# Mutating a minibinder against an IrrE N-terminal-like domain

The target is an IrrE N-terminal-like domain-containing protein from the Terrabacteria group: MFDPWRMLRSMPQVTLLWVDLAEKSAVTNGVDTVWLDKHLLQVERRCSLTHELIHIERGYTSCQSASEELSVRAETARRLIPFSALLEQKRWSRSTEEIADCLWVTPRVLLDRIELLEPLEQMQFFVLDTEAAC

The starting design is a 74-residue minibinder: MESPAERLRRLRREDQRRQNRIARRIVERQGGEPADAVERFAEEENEEISDSDFYFLTYLVAAYRQGGAALVEQ

This is the structural model for those sequences.
């Protein structure tokens, strides 16, 4: 299973720093440093760290286009939520908050993952809505 | 009645207080490099510490040793 802390350890050139970020959860220079807001919950750290490490992995150092940022958000969601794990949670809950909690992601990351479903995956996912009771 | 935004702020404060209490106990009982101190404390308490807590406690231990509560309570 993907684990951003294991990914961080595999990148010994990357330094993690804890700061107060007023309006952002995290920041990176895209090279070797991640700044995480020191007020984040553990689930928020997990999602934010993943996002910034992907920026570094791709070498996105500055002035990213909206397309590049959306691509990083998509990859973040894909790594944190395998399709099989998403289906498994969907079988028992229709609540976004419950599913996100069980997958240990923020609701934003869960919504990003759902937007990525391919047509066949959408069919599998949609069928569960018609089969789940109340 | 607590709004969703108020709940999130409360959860963050509660988690910060928990981590600060642990960090202060580590500073009182352990010496050496901050990461090693966190590991020794976890072993002594027979507790598994999440990776998230490990990295943040390492930061807090270093911060408490340098400037105490003023650096970490902002």
């Amino acid at each position: 299973m993907f684990d951003p802390w294991r990914m961080l350890r595999s990148m010994p050139q990357v330094t993690l720093l804890w700061v107060d970020l007023a309006e952002k959860s995290a920041v990176t220079n895209g090279v070797d440093t991640v700044w995480l807001d020191k007020h984040l919950l553990q689930v928020e750290r997990r999602c934010s760290l993943t996002h910034e490490l992907i920026h570094i992995e791709r070498g996105y150092t500055s002035c990213q286009s909206a397309s590049e940022e959306l691509s990083v958000r998509a990859e973040t969601a894909r790594r944190l939520i395998p399709f099989s794990a998403l289906l498994e949670q969907k079988r028992w809950s229709r609540s976004t908050e419950e599913i996100a909690d069980c997958l240990w992601v923020t609701p934003r990351v869960l919504l990003d993952r759902i937007e990525l479903l391919e047509p066949l995956e959408q069919m599998q996912f949609f069928v569960l809505d018609t089969e789940a009771a109340c | 009645m607590e709004s969703p935004a108020e709940r999130l702020r409360r959860l963050r404060r509660e988690d910060q207080r928990r981590q600060n209490r642990i960090a202060r106990r580590i500073v009182e009982r352990q010496g050496g490099e901050p990461a090693d101190a966190v590991e020794r404390f976890a072993e002594e308490e027979n507790e598994e510490i999440s990776d998230s807590d490990f990295y943040f406690l390492t930061y807090l231990v270093a911060a408490y040793r340098q400037g105490g509560a003023a650096l970490v309570e902002q």

The target site comprises helical residues W5, L8, R9, Q42, E44 and R45, strand residues L16 and W18, and loop residues D3 and K38 through L41. The binder's helix 1 lies against target H39, L41, E44 and R45, while its helix 3 meets W5, L8, R9, L16, W18, K38, Q42 and R45.

All structures and binding changes here are computed, and none is confirmed by experiment. Each round mutates the parent sequence, meaning the best binder so far, and is compared with it.

## Round 1: D51L

D51L, in helix 3, is predicted to make little difference to binding. The aspartate packs on target W5 and forms a salt bridge with R9, but also sits near the like-charged D3. Leucine keeps only the packing, so the lost attraction and the relieved repulsion may roughly cancel. The parent sequence is kept.

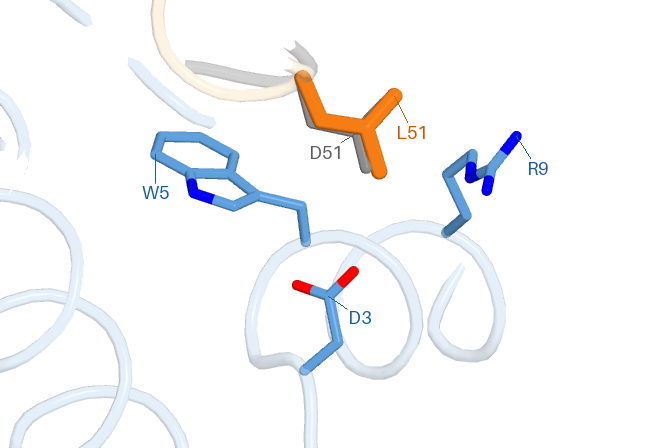
D51L beside target D3, W5 and R9, with the old side chain gray, the new one orange and target residues blue. These views use one predicted model apiece and draw its polar contacts as dashes; only those that persist from model to model count as bonds in the text.

## Round 2: Q74E

The computed effect of Q74E on binding is neutral. The binder's C-terminal glutamine only grazes target K38 and H39, and glutamate makes no lasting contact, despite the nearby lysine's positive charge. The mutation is dropped.

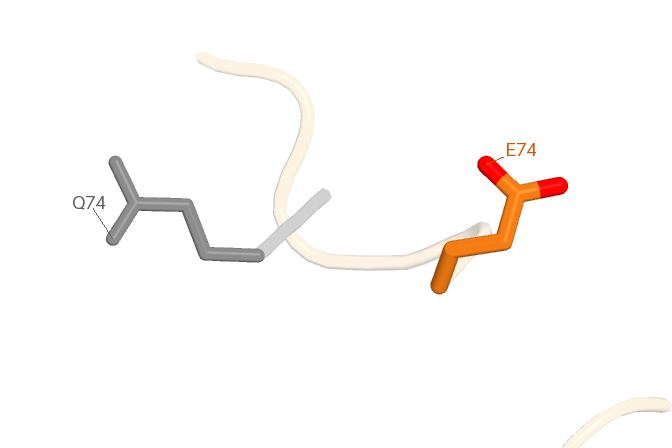
Q74E, with the old binder overlaid on the new pose and no target residue close enough to draw.

## Round 3: L11F

With L11F applied, predicted binding is sharply reduced. Both side chains pack on target L41 from helix 1, so the contacts do not explain the loss. Possibly the larger, rigid ring fits poorly where leucine sits comfortably. Leucine stays.

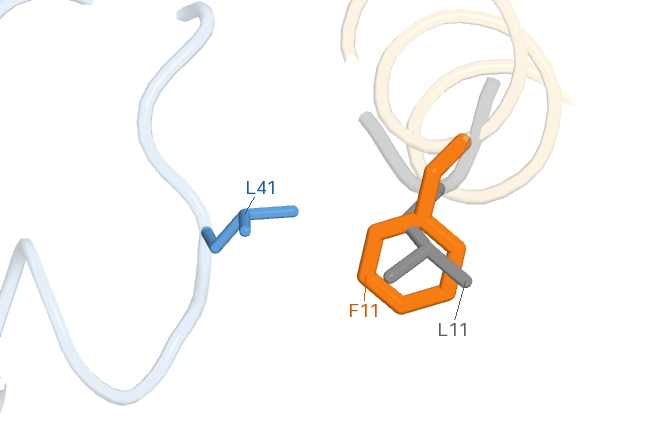
L11F beside target L41.

## Round 4: Y55F

Per the model, Y55F probably leaves affinity about the same. In helix 3, tyrosine packs on target W5, L8 and L16; phenylalanine keeps these partners and also reaches R9. The hydroxyl therefore seems dispensable on this largely nonpolar patch. With no clear gain, the parent sequence stands.

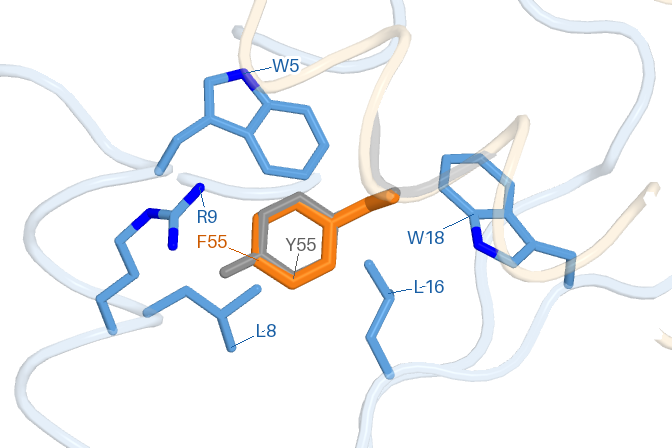
Y55F among target W5, L8, R9, L16 and W18.

## Round 5: Y59R

Y59R comes out as a large predicted loss for binding. Tyrosine, further along helix 3, packs on target W18, whereas the arginine variant has no reliable pose from which to read contacts. A flexible, charged chain may be a poor substitute for a ring against tryptophan, particularly near the target's positive K38. The mutation is rejected.

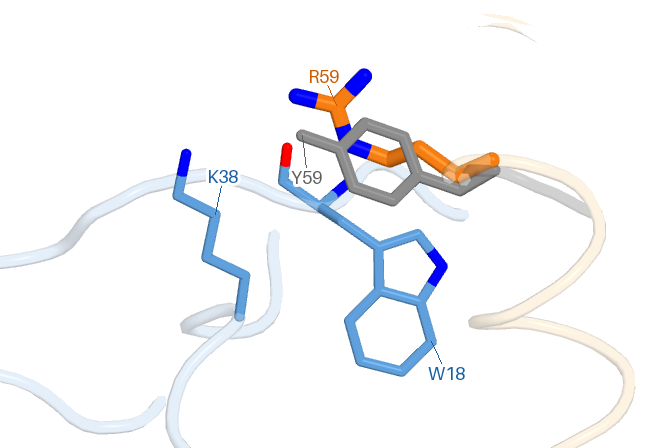
Y59R overlaid on the earlier design's pose, beside target W18 and K38.

## Round 6: Y55V

The predicted effect of Y55V on binding is strongly negative. Tyrosine spans target W5, L8 and L16, but with valine the binder cannot be placed with confidence. Since phenylalanine is tolerated, the position likely needs a ring's reach and surface as well as hydrophobicity. Tyrosine is retained.

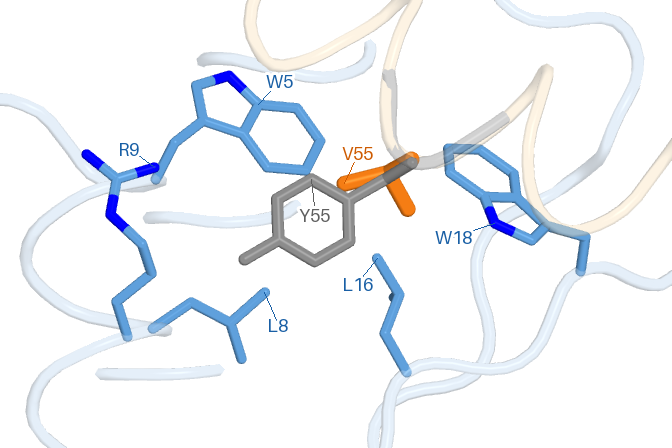
Y55V overlaid on the earlier design's pose, among target W5, L8, R9, L16 and W18.

## Round 7: L71M

With L71M applied, binding is expected to be maintained. This helix 4 leucine has no stable contact with the target, and methionine merely brushes K38, apparently too lightly to matter. The parent sequence is unchanged.

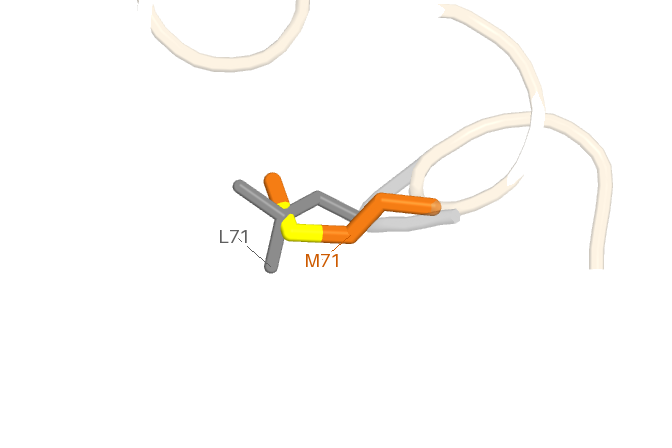
L71M, with no target residue close enough to draw.

## Round 8: D15N

According to the model, D15N probably lowers affinity greatly. The helix 1 aspartate lightly touches target L40, L41, Q42 and R45, while asparagine holds no consistent contact. The pose shifts, and binder S52 loses its packing on Q42 and its hydrogen bond to R45. The two side chains are similar in size, which suggests that negative charge near R45 helps position the binder. Aspartate stays.

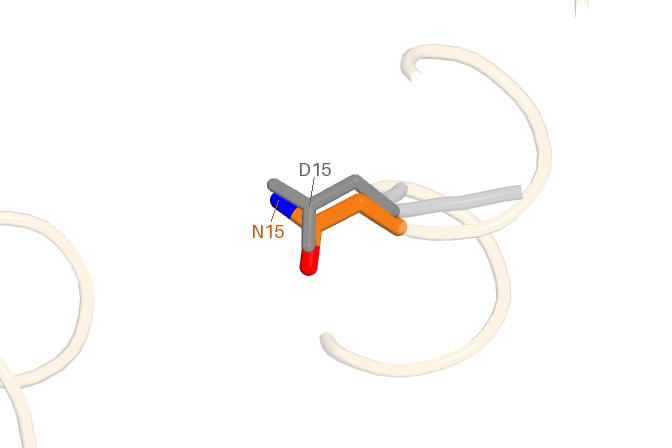
D15N, with the old binder overlaid on the new pose and no target residue close enough to draw.

## Round 9: D51Q

D51Q registers as a severe loss for predicted binding. Aspartate contacts target W5 and R9, but the glutamine variant yields no trustworthy pose. Losing the charge is unlikely to be the whole cause, because leucine is tolerated; glutamine's longer chain may fit badly. It is discarded.

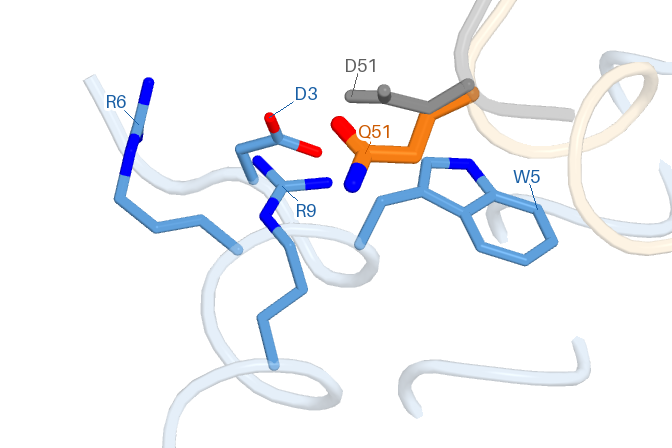
D51Q overlaid on the earlier design's pose, near target D3, W5, R6 and R9.

## Round 10: A63Q

The modelled effect of A63Q on binding is positive. Neither alanine nor glutamine at this helix 3 position makes a persistent contact with the target, so the interface offers no direct explanation. An influence on the binder's own structure is possible. A63Q enters the parent sequence.

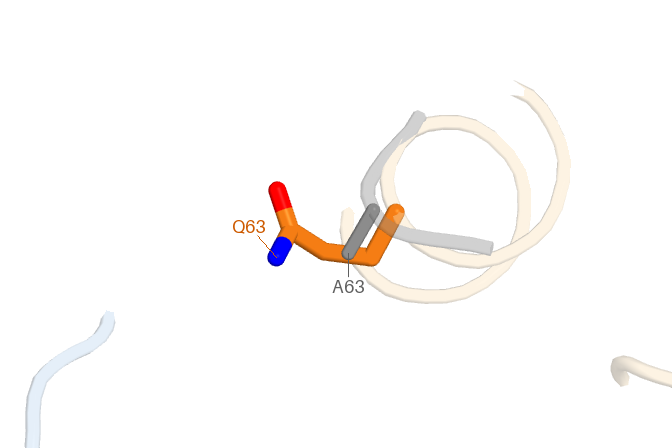
A63Q, with no target residue close enough to draw.

## Round 11: D51F

With D51F applied, computed binding is much weaker. Phenylalanine still packs on target W5 but gives up the salt bridge to R9. Leucine makes the same trade without penalty, so the ring's bulk is the likelier problem. The mutation is not kept.

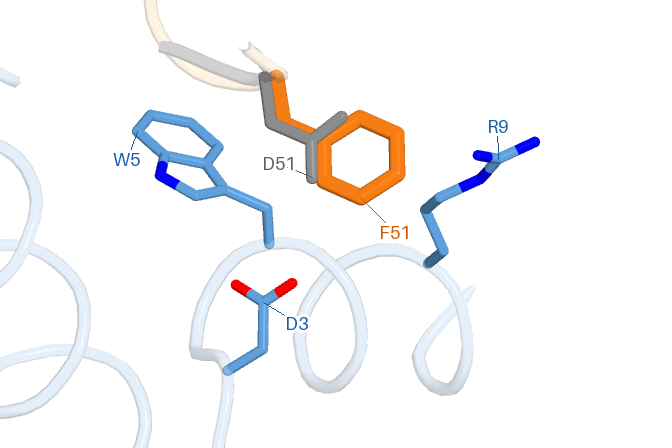
D51F beside target D3, W5 and R9.

## Round 12: D51G

Per the model, D51G probably lowers affinity. Glycine loses the salt bridge to target R9 and scarcely reaches W5, and a new hydrogen bond from binder R12 to the backbone of target H39 does not compensate. Reduced packing and glycine's tendency to loosen helices are both plausible causes. The parent sequence stands.

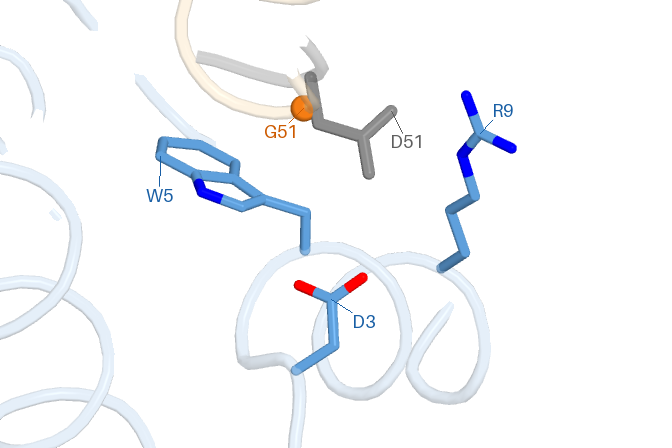
D51G beside target D3, W5 and R9.

## Round 13: Q16F

Q16F amounts to a predicted gain for binding. In the binder's helix 1, glutamine forms a hydrogen bond to the backbone of target K38; phenylalanine instead packs on K38 and H39. A ring can lie against both lysine's hydrocarbon stem and histidine's imidazole, which may be worth more than an exposed hydrogen bond. The parent sequence now carries Q16F + A63Q.

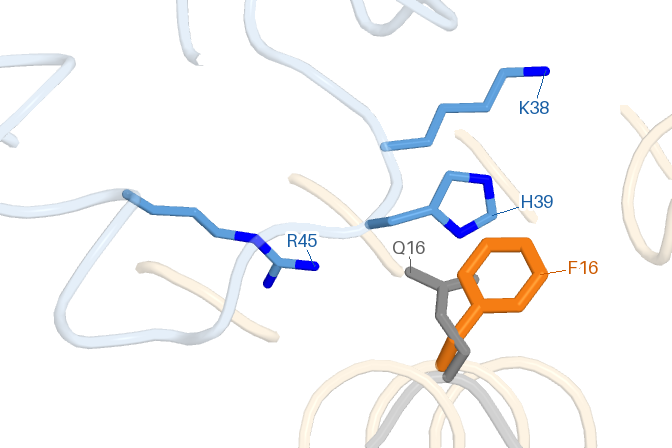
Q16F near target K38, H39 and R45.

## Round 14: D51G

The predicted effect of D51G on the updated parent sequence is negative. Once more, the salt bridge to target R9 disappears and packing on W5 dwindles to a light touch. The penalty thus holds with or without Q16F, and aspartate remains.

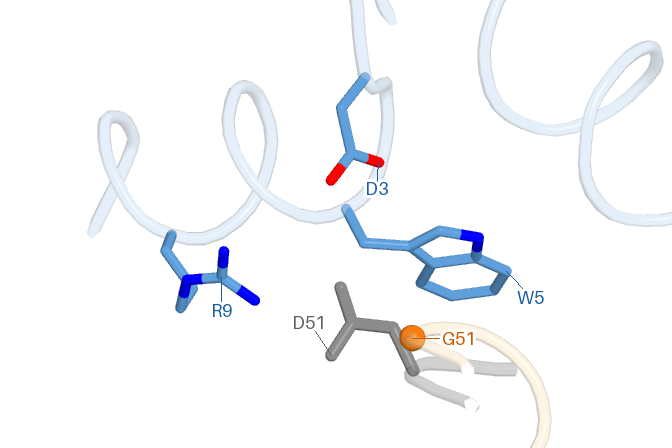
D51G near target D3, W5 and R9.

## Round 15: Y59V

With Y59V applied, binding is predicted to fall steeply. In the current parent sequence, tyrosine packs on target W18 and K38 and also forms a hydrogen bond to K38. Valine keeps only the W18 contact. Taken with the arginine result, this suggests a need for a large ring, although the hydroxyl's own share is untested. Tyrosine stays.

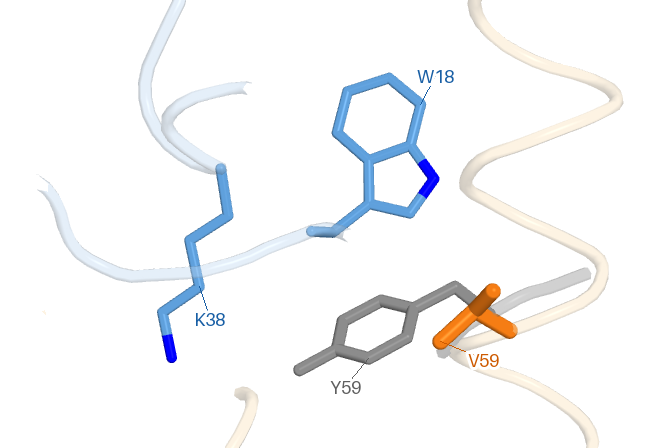
Y59V beside target W18 and K38.

## Round 16: D51N

By the model's estimate, D51N leaves affinity essentially unaltered. Asparagine keeps the packing on target W5 and loses the R9 salt bridge, but replaces the repulsion from D3 with a hydrogen bond. Elsewhere, binder D53 gains a salt bridge to target R45, and binder Y55 loses its packing on target L16.

Aspartate, asparagine and leucine are similar in size and shape, whereas glutamine is longer, phenylalanine bulkier and glycine smaller. Fit therefore appears to matter more than charge at position 51. The parent sequence is kept.

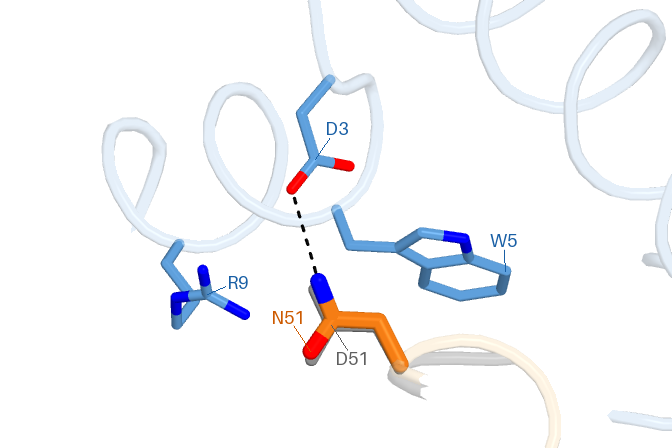
D51N beside target D3, W5 and R9.

## Round 17: F56Q

F56Q works out as a loss for modelled binding. The helix 3 phenylalanine packs on target W18, K38 and R45. Glutamine still packs on W18 and forms hydrogen bonds to R45 and the K38 backbone.

Other contacts rearrange: binder D15 packs on target L41, and binder D15 and D53 gain salt bridges to R45. Meanwhile, binder Q19 loses its hydrogen bond to R45, and Y59 its packing on K38. The added polar contacts apparently cannot replace the ring's broad surface, and the mutation is rejected.

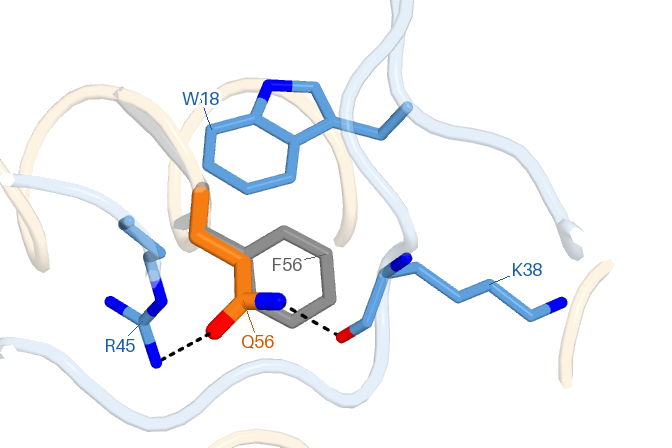
F56Q among target W18, K38 and R45.

## Round 18: D53A

The expected effect of D53A on binding is neutral. This helix 3 aspartate forms a hydrogen bond to target Q42 in the starting design, but in the parent sequence it only skims Q42 and R45, as does alanine. Binder Y55 loses its packing on target L16 without evident cost. The carboxylate seems to contribute little, and the parent sequence is retained.

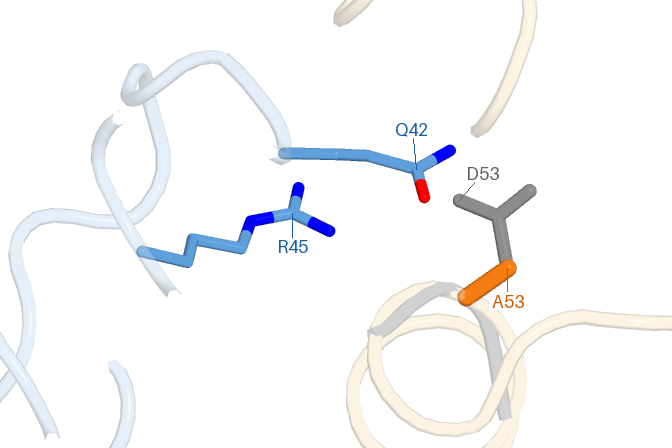
D53A near target Q42 and R45.

## The final design and what the target wants

The best design carries Q16F + A63Q. Its modelled interface is confident, and its predicted binding is far better than that of the starting design.

Final sequence: MESPAERLRRLRREDFRRQNRIARRIVERQGGEPADAVERFAEEENEEISDSDFYFLTYLVAQYRQGGAALVEQ

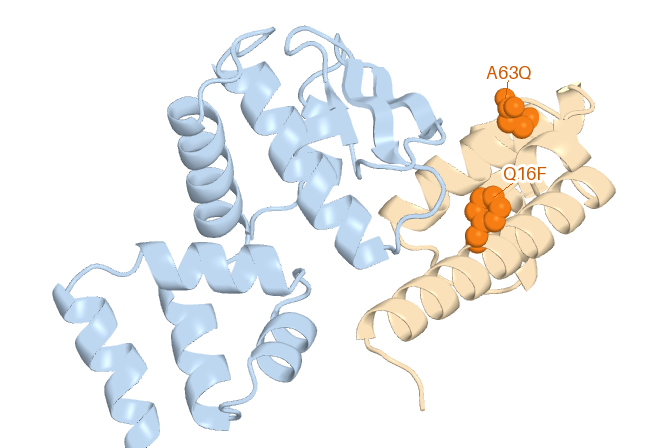
The final complex, with the target pale blue, the binder pale orange and the side chains that differ from the start as orange spheres.

The predictions favor three aromatic side chains on helix 3. Binder position 55 takes tyrosine or phenylalanine against target W5, L8 and L16. Binder F56 covers target W18, K38 and R45, and Y59 joins it on W18 and K38. Position 51 suits a compact side chain against target W5, whether aspartate, asparagine or leucine. Glutamine is preferred to alanine at 63, for reasons the contacts do not reveal.

On helix 1, the predictions favor leucine at 11 against target L41, aspartate at 15 near R45, and phenylalanine at 16 against K38 and H39. Binder L8, R12, Q19, S50 and S52 also contact the target, R12 through a salt bridge to E44, but their preferences are untested. Positions 53, 71 and 74 tolerate the substitutions tried.

The predictions argue against replacing the helix 3 rings with small or flexible polar side chains, neutralizing D15, placing phenylalanine at 11 or 51, or using glutamine or glycine at 51.